The starting design is a 63-residue minibinder of three helices, set against ferritin, the iron-storage protein, from the hedgehog Erinaceus europaeus.

Target: MFFAIWKEIEDAKSLQFQALNTYSSLGLKLLEDADSLEEAGLFFCELSEEKQEGYFYLLELQKFCYLYFFNEPSEPDPDVPSWEGLSEAMEFAIELEKRLKQAVRILCHTAFLCGYSKVYDLLMNHLMEKEDEVVEQMQAHMGTVRSLAAQQEQGQHF

Starting binder: MSELQIAKKFASESGFNFDDEEIFELVDQIYDLKDNSEYNEETSKKLDELLDQLDEAIAKAIQ

A model of the two together, with the target as the first chain:
Amino acid sequence: MFFAIWKEIEDAKSLQFQALNTYSSLGLKLLEDADSLEEAGLFFCELSEEKQEGYFYLLELQKFCYLYFFNEPSEPDPDVPSWEGLSEAMEFAIELEKRLKQAVRILCHTAFLCGYSKVYDLLMNHLMEKEDEVVEQMQAHMGTVRSLAAQQEQGQHF
Amino acid sequence: MSELQIAKKFASESGFNFDDEEIFELVDQIYDLKDNSEYNEETSKKLDELLDQLDEAIAKAIQ
């Protein structure tokens, strides 16, 4: 039982760390590439900061939940895949956010059913409350990237 | 003691008043799928379906 919630915290924390690095890299790339992508770039940079906060919340939960006495938190995996272009990168980011939402949802159920009500309250207030619309916003920004690519193909008009 | 039996015990002791085999069977299926399957579009959709069923079962058990 204790190791079960520990594993779910570790899984969600790993995805939070991957997300904060991916979204930071993507946000900076969007800000570099075109002024018309500034809104998308700022969105991903801000989202990266939120994922960093979530990462530290999960680390704090491990220390708070007494589980730390018998386990050490894993070192974060810094692996950020390389991708060929912005569209591929944004598809990766959307899938990563979906994986993260699912992992946090499983963690919340684990905490609730195991009777860890303080852990459940912290997870709901700090991780789950913000997830409902993020994927939709990411999809909208991917639409912007695709529209810009189509316009560039037409830019030969003059 | 299985993870299902442990969860039932702690739920009972914390005032989480479930005696609902459907809830614990769904939990067992969710962990089995998560632990024994690769993450892909197909398994992710199945997990979401199970989680939705779990939400409904919990809501029914509480009300």
């Amino acid at each position: 039982m204790f190791f079960a919630i520990w594993k779910e915290i570790e899984d969600a924390k790993s995805l939070q760390f991957q997300a904060l690095n991916t979204y930071s890299s993507l946000g900076l790339k969007l800000l570099e590439d075109a002024d018309s992508l500034e809104e998308a770039g700022l969105f991903f940079c801000e989202l990266s900061e939120e994922k960093q906060e979530g990462y530290f919340y999960l680390l704090e939960l491990q220390k708070f939940c007494y589980l730390y006495f018998f386990n050490e938190p894993s070192e974060p995996d810094p692996d950020v895949p390389s991708w060929e272009g912005l569209s591929e990168a944004m598809e990766f980011a959307i899938e990563l956010e979906k994986r993260l939402k699912q992992a946090v949802r499983i963690l919340c159920h684990t905490a609730f059913l195991c009777g860890y009500s303080k852990v459940y309250d912290l997870l709901m207030n700090h991780l789950m409350e913000k997830e409902d619309e993020v994927v939709e916003q990411m999809q909208a920004h991917m639409g912007t990237v695709r529209s810009l690519a189509a316009q560039q193909e037409q830019g030969q008009h003059f | 003691m299985s993870e299902l039996q442990i969860a039932k015990k702690f739920a009972s002791e914390s005032g989480f008043n479930f005696d609902d085999e459907e809830i614990f069977e769904l939990v067992d299926q969710i962990y089995d799928l998560k632990d024994n399957s690769e993450y892909n579009e197909e398994t992710s959709k199945k997990l979401d379906e199970l989680l939705d069923q779990l939400d409904e079962a919990i809501a029914k058990a509480i009300q």

The binder's third helix lies along target Q102, R105, H109 and F112. Its second helix reaches target I106 and T110 and a charged patch at K7, E8 and D11, while loop phenylalanines cover target F112 and L113. Every structure and outcome here comes from computation, with nothing measured in an assay.

## Step 1: Two loops and helix 2

Problem: Would I regret ordering F18→L, D35→Q and Y39→W?

Solution: Not really; predicted binding is about the same, and the starting design stays. L18 only grazes target F112 and L113, and Q35 gives up a salt bridge to target K7. W39 trades a hydrogen bond to target E95 for one to Q102 and adds packing on K98. Gains and losses may cancel.

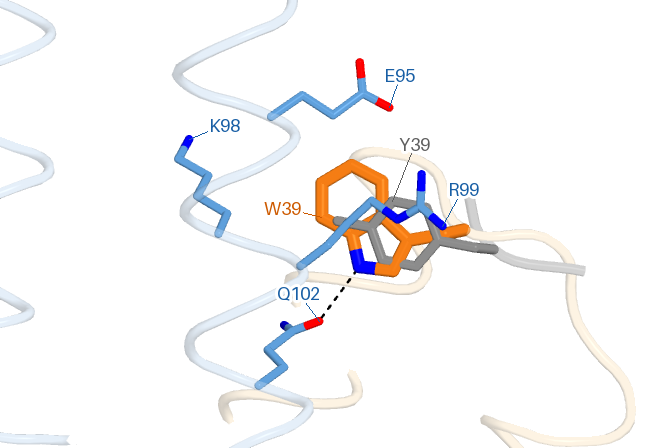
Y39→W beside target E95, K98, R99 and Q102, with the old side chain gray, the new one orange and target residues blue. These views use one predicted model apiece and draw its polar contacts as dashes; some don't hold up in repeat predictions, and the text doesn't count them.

## Step 2: Three hydrophobic positions

Problem: Should I prioritize I6→M, F10→I and L51→Y?

Solution: No; predicted binding falls, and the variant has no reliable placement. F10 normally rests on target M1 and C114, and L51 nestles among target R105, I106 and H109. Tyrosine may be too bulky there, though no swap is tested alone.

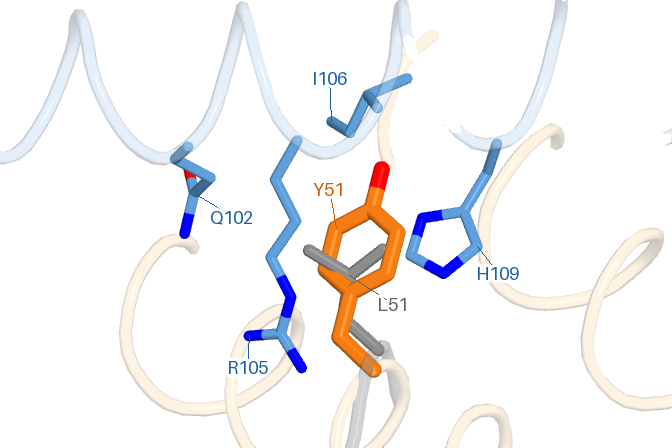
L51→Y, overlaid on the earlier pose, with target Q102, R105, I106 and H109.

## Step 3: Early in helix 3

Problem: Do S44→Y, L47→Q and D52→Y hurt or help?

Solution: They hurt predicted binding, leaving the pose uncertain. The original S44 hydrogen-bonds to target Q102, L47 packs against it, and D52 pairs with target R105. Tyrosines could crowd this polar stretch, and Y52 has no charge to offer the arginine.

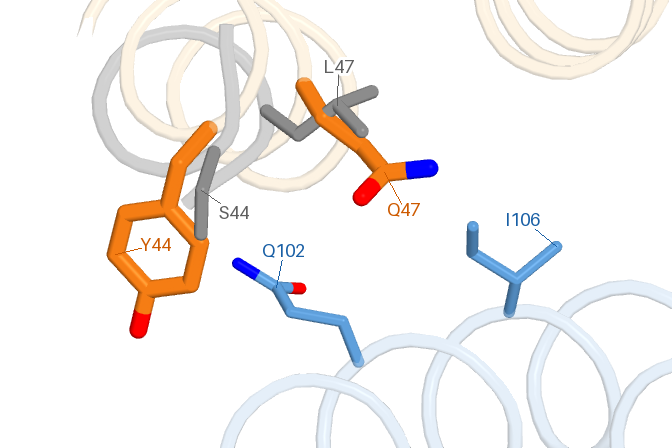
S44→Y and L47→Q near target Q102 and I106.

## Step 4: One swap per helix

Problem: Are E3→Q, Y31→F and L54→I an order I'd regret?

Solution: Probably; modelled binding worsens, with no dependable pose. E3 has no stable contact to lose, but phenylalanine lacks the hydroxyl that Y31 offers target T110. Isoleucine also reshapes the side chain touching target H109, so the blame is unclear.

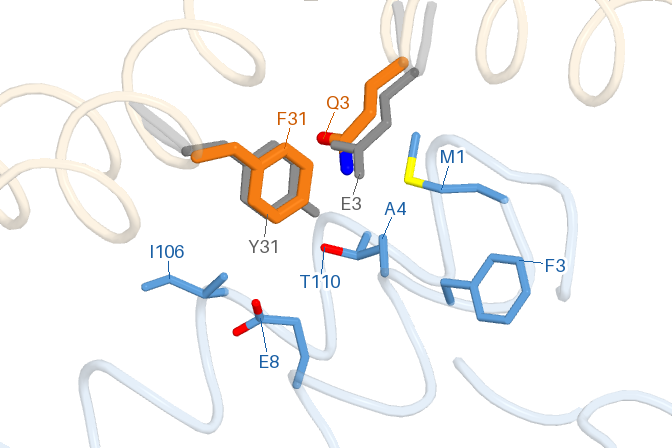
Y31→F and E3→Q with target M1, F3, A4, E8, I106 and T110.

## Step 5: An aromatic pair and a lysine

Problem: Do F16→S, K34→V and Y39→D deserve priority?

Solution: No; expected binding drops, and the binder finds no clear seat. Serine removes a ring from target F112 and L113, and valine cannot keep K34's salt bridges to target E8 and D11. Aspartate at 39 could also repel target E95.

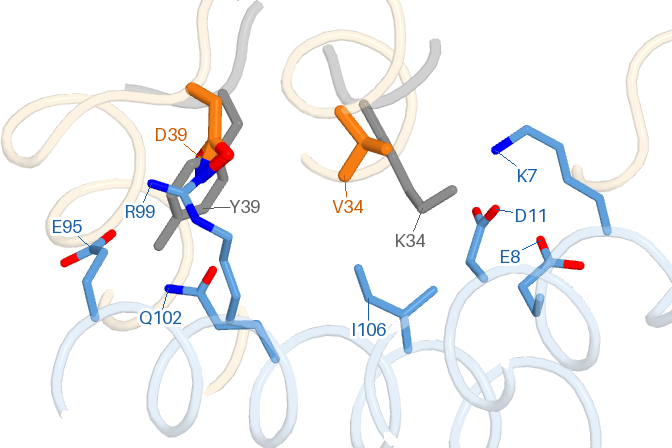
K34→V and Y39→D with target K7, E8, D11, E95, R99, Q102 and I106.

## Step 6: Along helix 1

Problem: Say whether I6→E, A11→S and S14→N hurt or help.

Solution: They help predicted binding, and this becomes the best design so far. Where A11 only brushed target L113, S11 hydrogen-bonds to its backbone. E6 and N14 make no lasting contact. The new bond may contribute, but the pose also shifts, costing F16 its packing on target L113 and Y39 its bond to target E95.

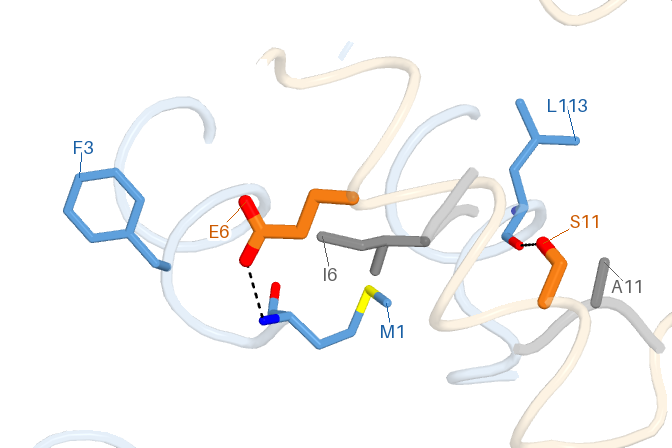
A11→S and I6→E near target M1, F3 and L113.

## Step 7: Isoleucine at 54

Problem: Would I regret ordering L54→I by itself?

Solution: Probably; predicted binding is weaker than for the best design so far, and the pose is unresolved. L54 packs on target H109. Isoleucine is the same size but branches nearer the backbone, which may fit poorly against that ring.

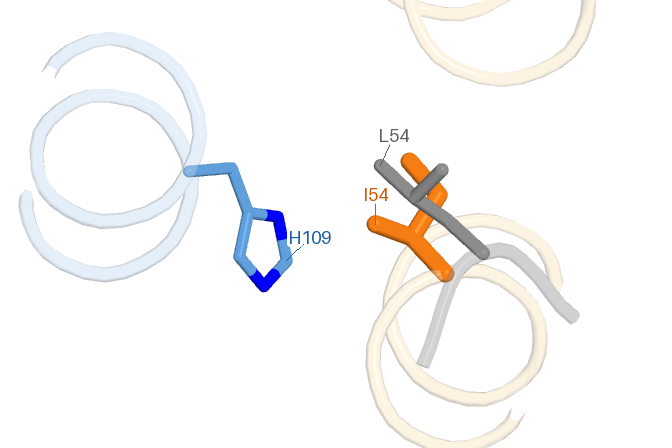
L54→I beside target H109.

## Step 8: Charges on helix 3

Problem: Should D48→N, L51→K and D55→R go to the front of the queue?

Solution: No; computed binding falls sharply, without a trustworthy pose. D48 normally bonds to target Q102, L51 packs on R105 and I106, and D55 engages R105 and H109. The swaps bring positive charge toward the target's arginine, so repulsion is a likely factor.

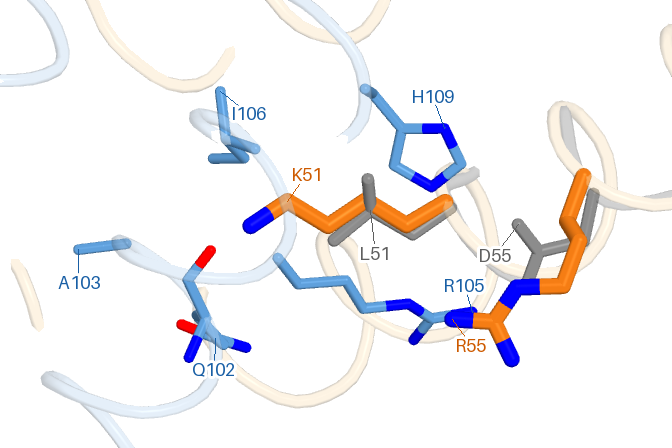
L51→K and D55→R, overlaid on the earlier pose, with target Q102, A103, R105, I106 and H109.

## Step 9: The middle of helix 3

Problem: Do D52→N, L54→F and D55→G help or hurt?

Solution: They hurt predicted binding badly, and no firm placement emerges. Both aspartates normally form salt bridges with target R105, which neither replacement can do. Phenylalanine may also crowd target H109, and glycine tends to loosen helices.

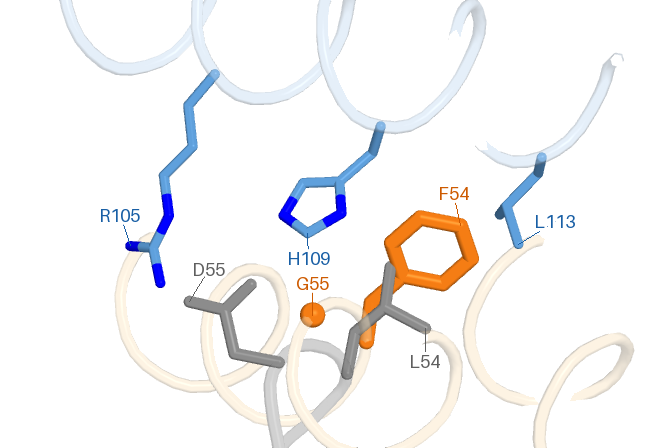
L54→F and D55→G, overlaid on the earlier pose, with target R105, H109 and L113.

## Step 10: Tyrosine at 55

Problem: Is D55→Y something I'd regret ordering?

Solution: Very likely; predicted binding is far worse, and the pose is uncertain. This swap isolates position 55. Aspartate's compact carboxylate both pairs with target R105 and hydrogen-bonds to H109, a double job that a large neutral ring seems unable to fill.

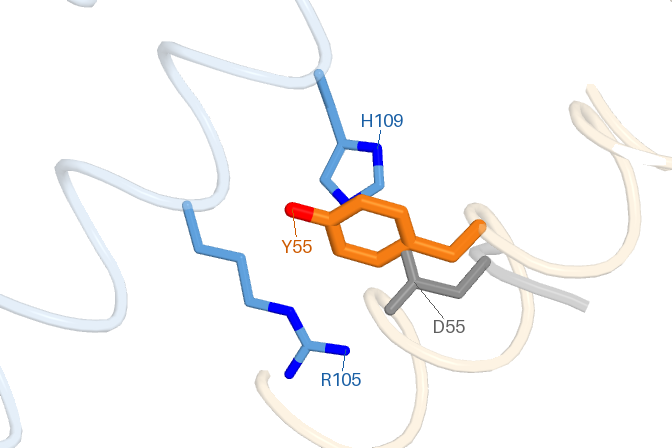
D55→Y, overlaid on the earlier pose, with target R105 and H109.

## Step 11: Positions 3, 44 and 55

Problem: Should I prioritize E3→Q, S44→D and D55→P?

Solution: No; modelled binding drops steeply, with no convincing pose. Proline removes D55's links to target R105 and H109 and may kink the helix. Aspartate could also disturb S44's bonding to target Q102, while E3 has no regular partner.

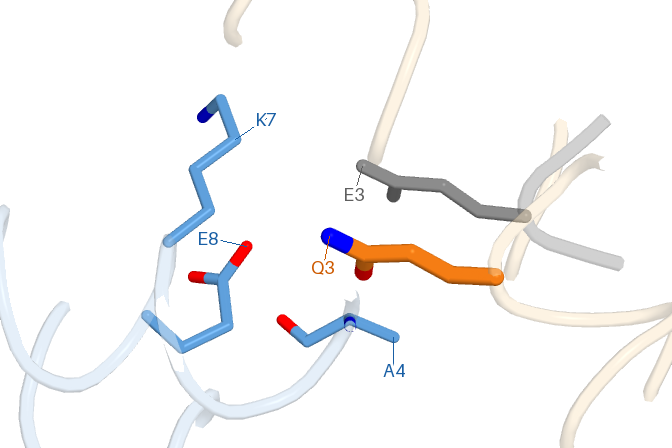
E3→Q, overlaid on the earlier pose, with target A4, K7 and E8.

## Step 12: Alanine at 54

Problem: Say whether L54→A hurts or helps.

Solution: It helps predicted binding and becomes the best design so far. Alanine still touches target H109. Elsewhere, Y39 regains its bond to target E95 and L51 packs on target Q102, though D35 loses its salt bridge to target K7. Given the isoleucine result, less bulk here may let the helix settle better.

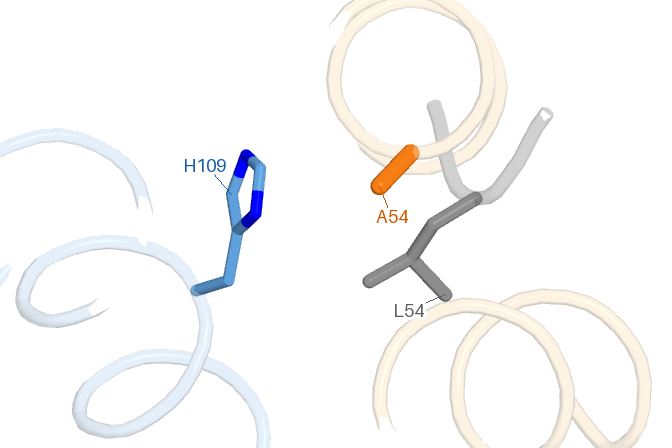
L54→A beside target H109.

## Step 13: Positions 18, 39 and 55

Problem: Would I regret ordering F18→M, Y39→A and D55→H?

Solution: Very likely; expected binding is much worse, and the placement is unreliable. F18's contacts are light by now, but alanine strips Y39's ring from target E95 and R99. Histidine cannot supply the negative charge that D55 presents to target R105.

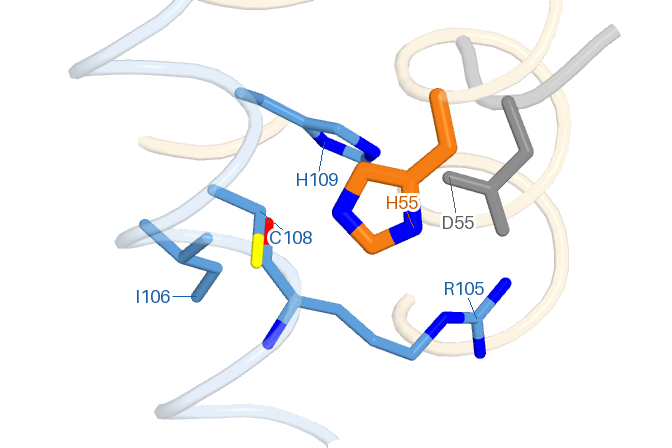
D55→H, overlaid on the earlier pose, with target R105, I106, C108 and H109.

## Step 14: Four scattered positions

Problem: Are F16→Q, K34→I, S44→E and A59→E worth prioritizing?

Solution: No; predicted binding falls heavily, with no settled pose. Isoleucine forfeits K34's salt bridges to target E8 and D11. F16's packing on target G115 and S44's bonding to target Q102 are also at risk, whereas A59 has no steady partner. Their separate effects are unknown.

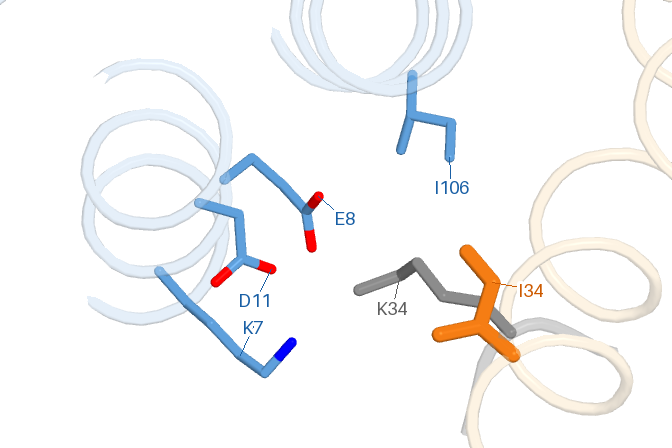
K34→I, overlaid on the earlier pose, with target K7, E8, D11 and I106.

## Step 15: Positions 9, 27 and 31

Problem: Do K9→M, V27→L and Y31→F hurt or help?

Solution: They hurt predicted binding greatly. Position 9 stays off the interface, while L27 adds target H109 to its contact with L113. F31 packs on target E8, I106 and T110 but loses tyrosine's hydrogen bonds to E8 and T110, and binder I23 leaves target L113. The added packing apparently cannot offset these losses.

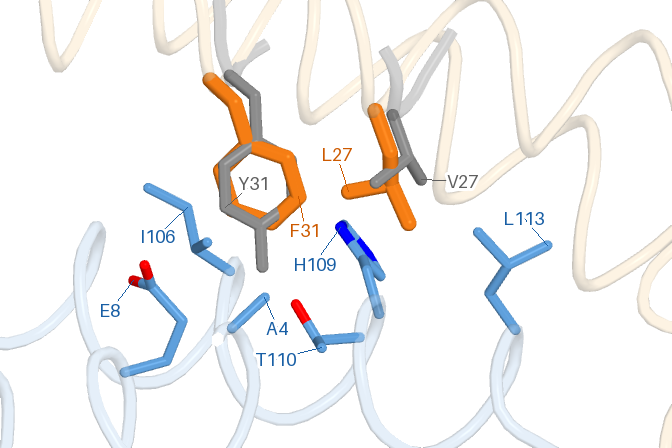
Y31→F and V27→L with target A4, E8, I106, H109, T110 and L113.

## Step 16: Leucine at 23

Problem: Is I23→L an order I'd regret?

Solution: No; it improves predicted binding and is now the best design so far. Leucine packs on target F112 and L113 just as isoleucine does, and binder A61 now reaches F112 too. The contacts say little more, but leucine's shape may suit this hydrophobic patch better.

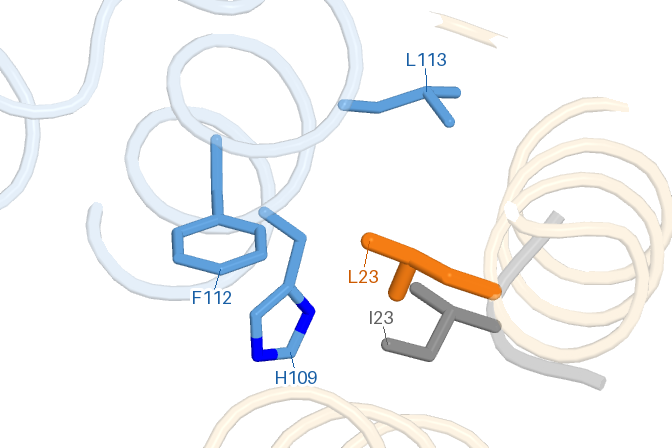
I23→L with target H109, F112 and L113.

## Step 17: Across all three helices

Problem: Should I prioritize F10→M, E25→D, D35→N and I62→K?

Solution: Yes; predicted binding rises, and all four carry forward. Positions 10 and 25 stay out of steady contact, and 35 still just skims target K7. K62 keeps isoleucine's packing on target F112, adds Y120 and forms a salt bridge with D121. Lysine's long stem and charged tip plausibly explain the gain, though it is not tested alone.

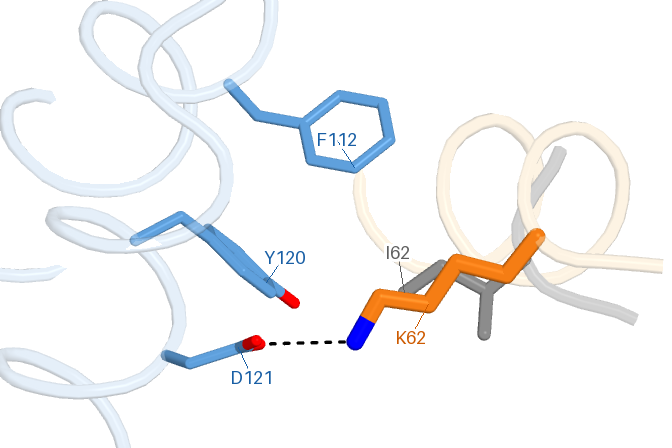
I62→K with target F112, Y120 and D121.

## Step 18: Lysine at 23

Problem: Say whether L23→K hurts or helps.

Solution: It hurts predicted binding severely. K23 still touches target L113 but lets go of F112, and the binder shifts. New contacts form with target M1, A4 and C114, while Y31 loses its hold on target I106 and T110. This hydrophobic patch seems a poor home for a charge.

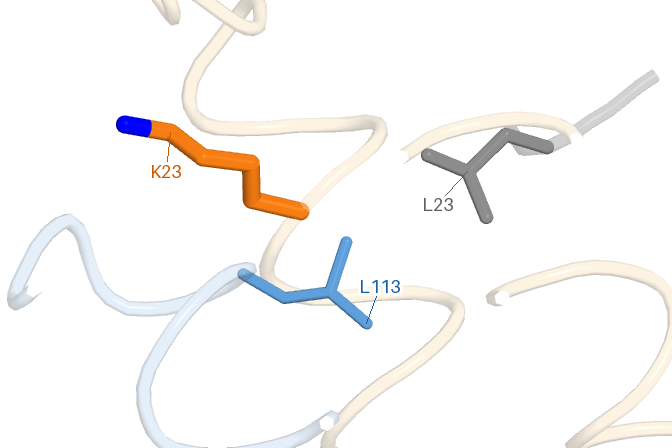
L23→K beside target L113, with the old binder overlaid on the new pose.

## Step 19: Arginine at 61

Problem: Would I regret ordering A61→R?

Solution: Not really; predicted binding is about unchanged, and the swap is not kept. Arginine packs on target F112 as alanine does, with no partner for its charge, and binder F18 loses touch with target M1.

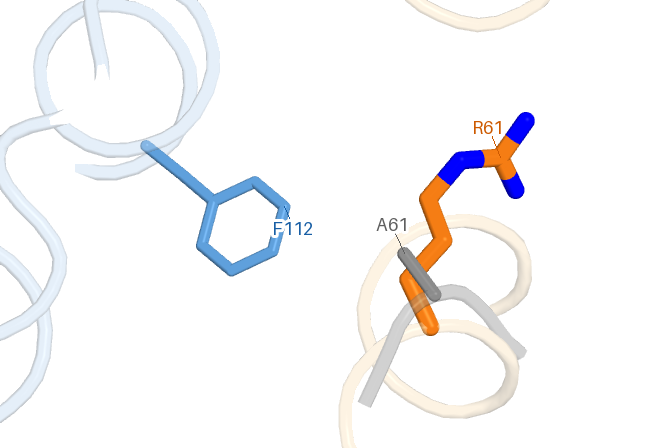
A61→R beside target F112.

## What this target wants

The best design overall comes from step 17, with a confidently modelled interface and far better predicted binding than the start. It carries I6→E, F10→M, A11→S, S14→N, I23→L, E25→D, D35→N, L54→A and I62→K.

Final binder: MSELQEAKKMSSENGFNFDDEELFDLVDQIYDLKNNSEYNEETSKKLDELLDQADEAIAKAKQ

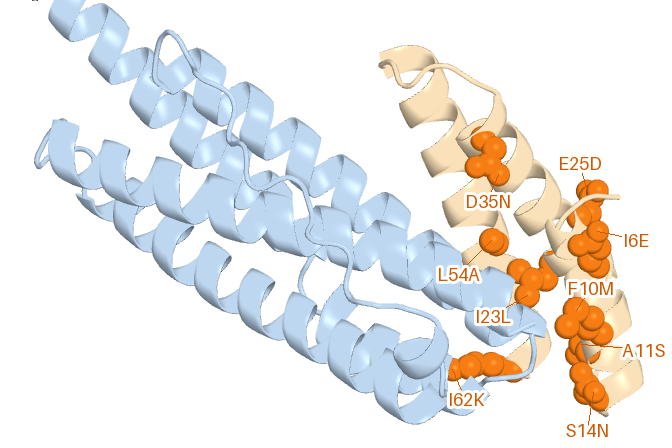
The final complex, with the target pale blue, the binder pale orange and side chains that differ from the start as orange spheres.

The predictions favor an acidic face toward target R105, supplied by binder D48, D52 and D55, with D55 also bonding to target H109. Beside it they favor small alanine at 54. Target F112 and L113 call for hydrophobic cover, particularly leucine at 23, supported by binder F18, F24, V27 and I58.

Other preferences are less certain because they come from combined swaps: leucine at 51 against target I106, S44 and L47 at target Q102, Y31's hydroxyl toward target T110, and Y39's ring over target E95 and R99, where tryptophan also seems tolerated. Lysines at 34 and 62 suit target E8 and D11, and target D121, respectively.

The predictions argue against replacing D55, putting isoleucine or a larger side chain at 54, or bringing lysine to the hydrophobic patch at 23.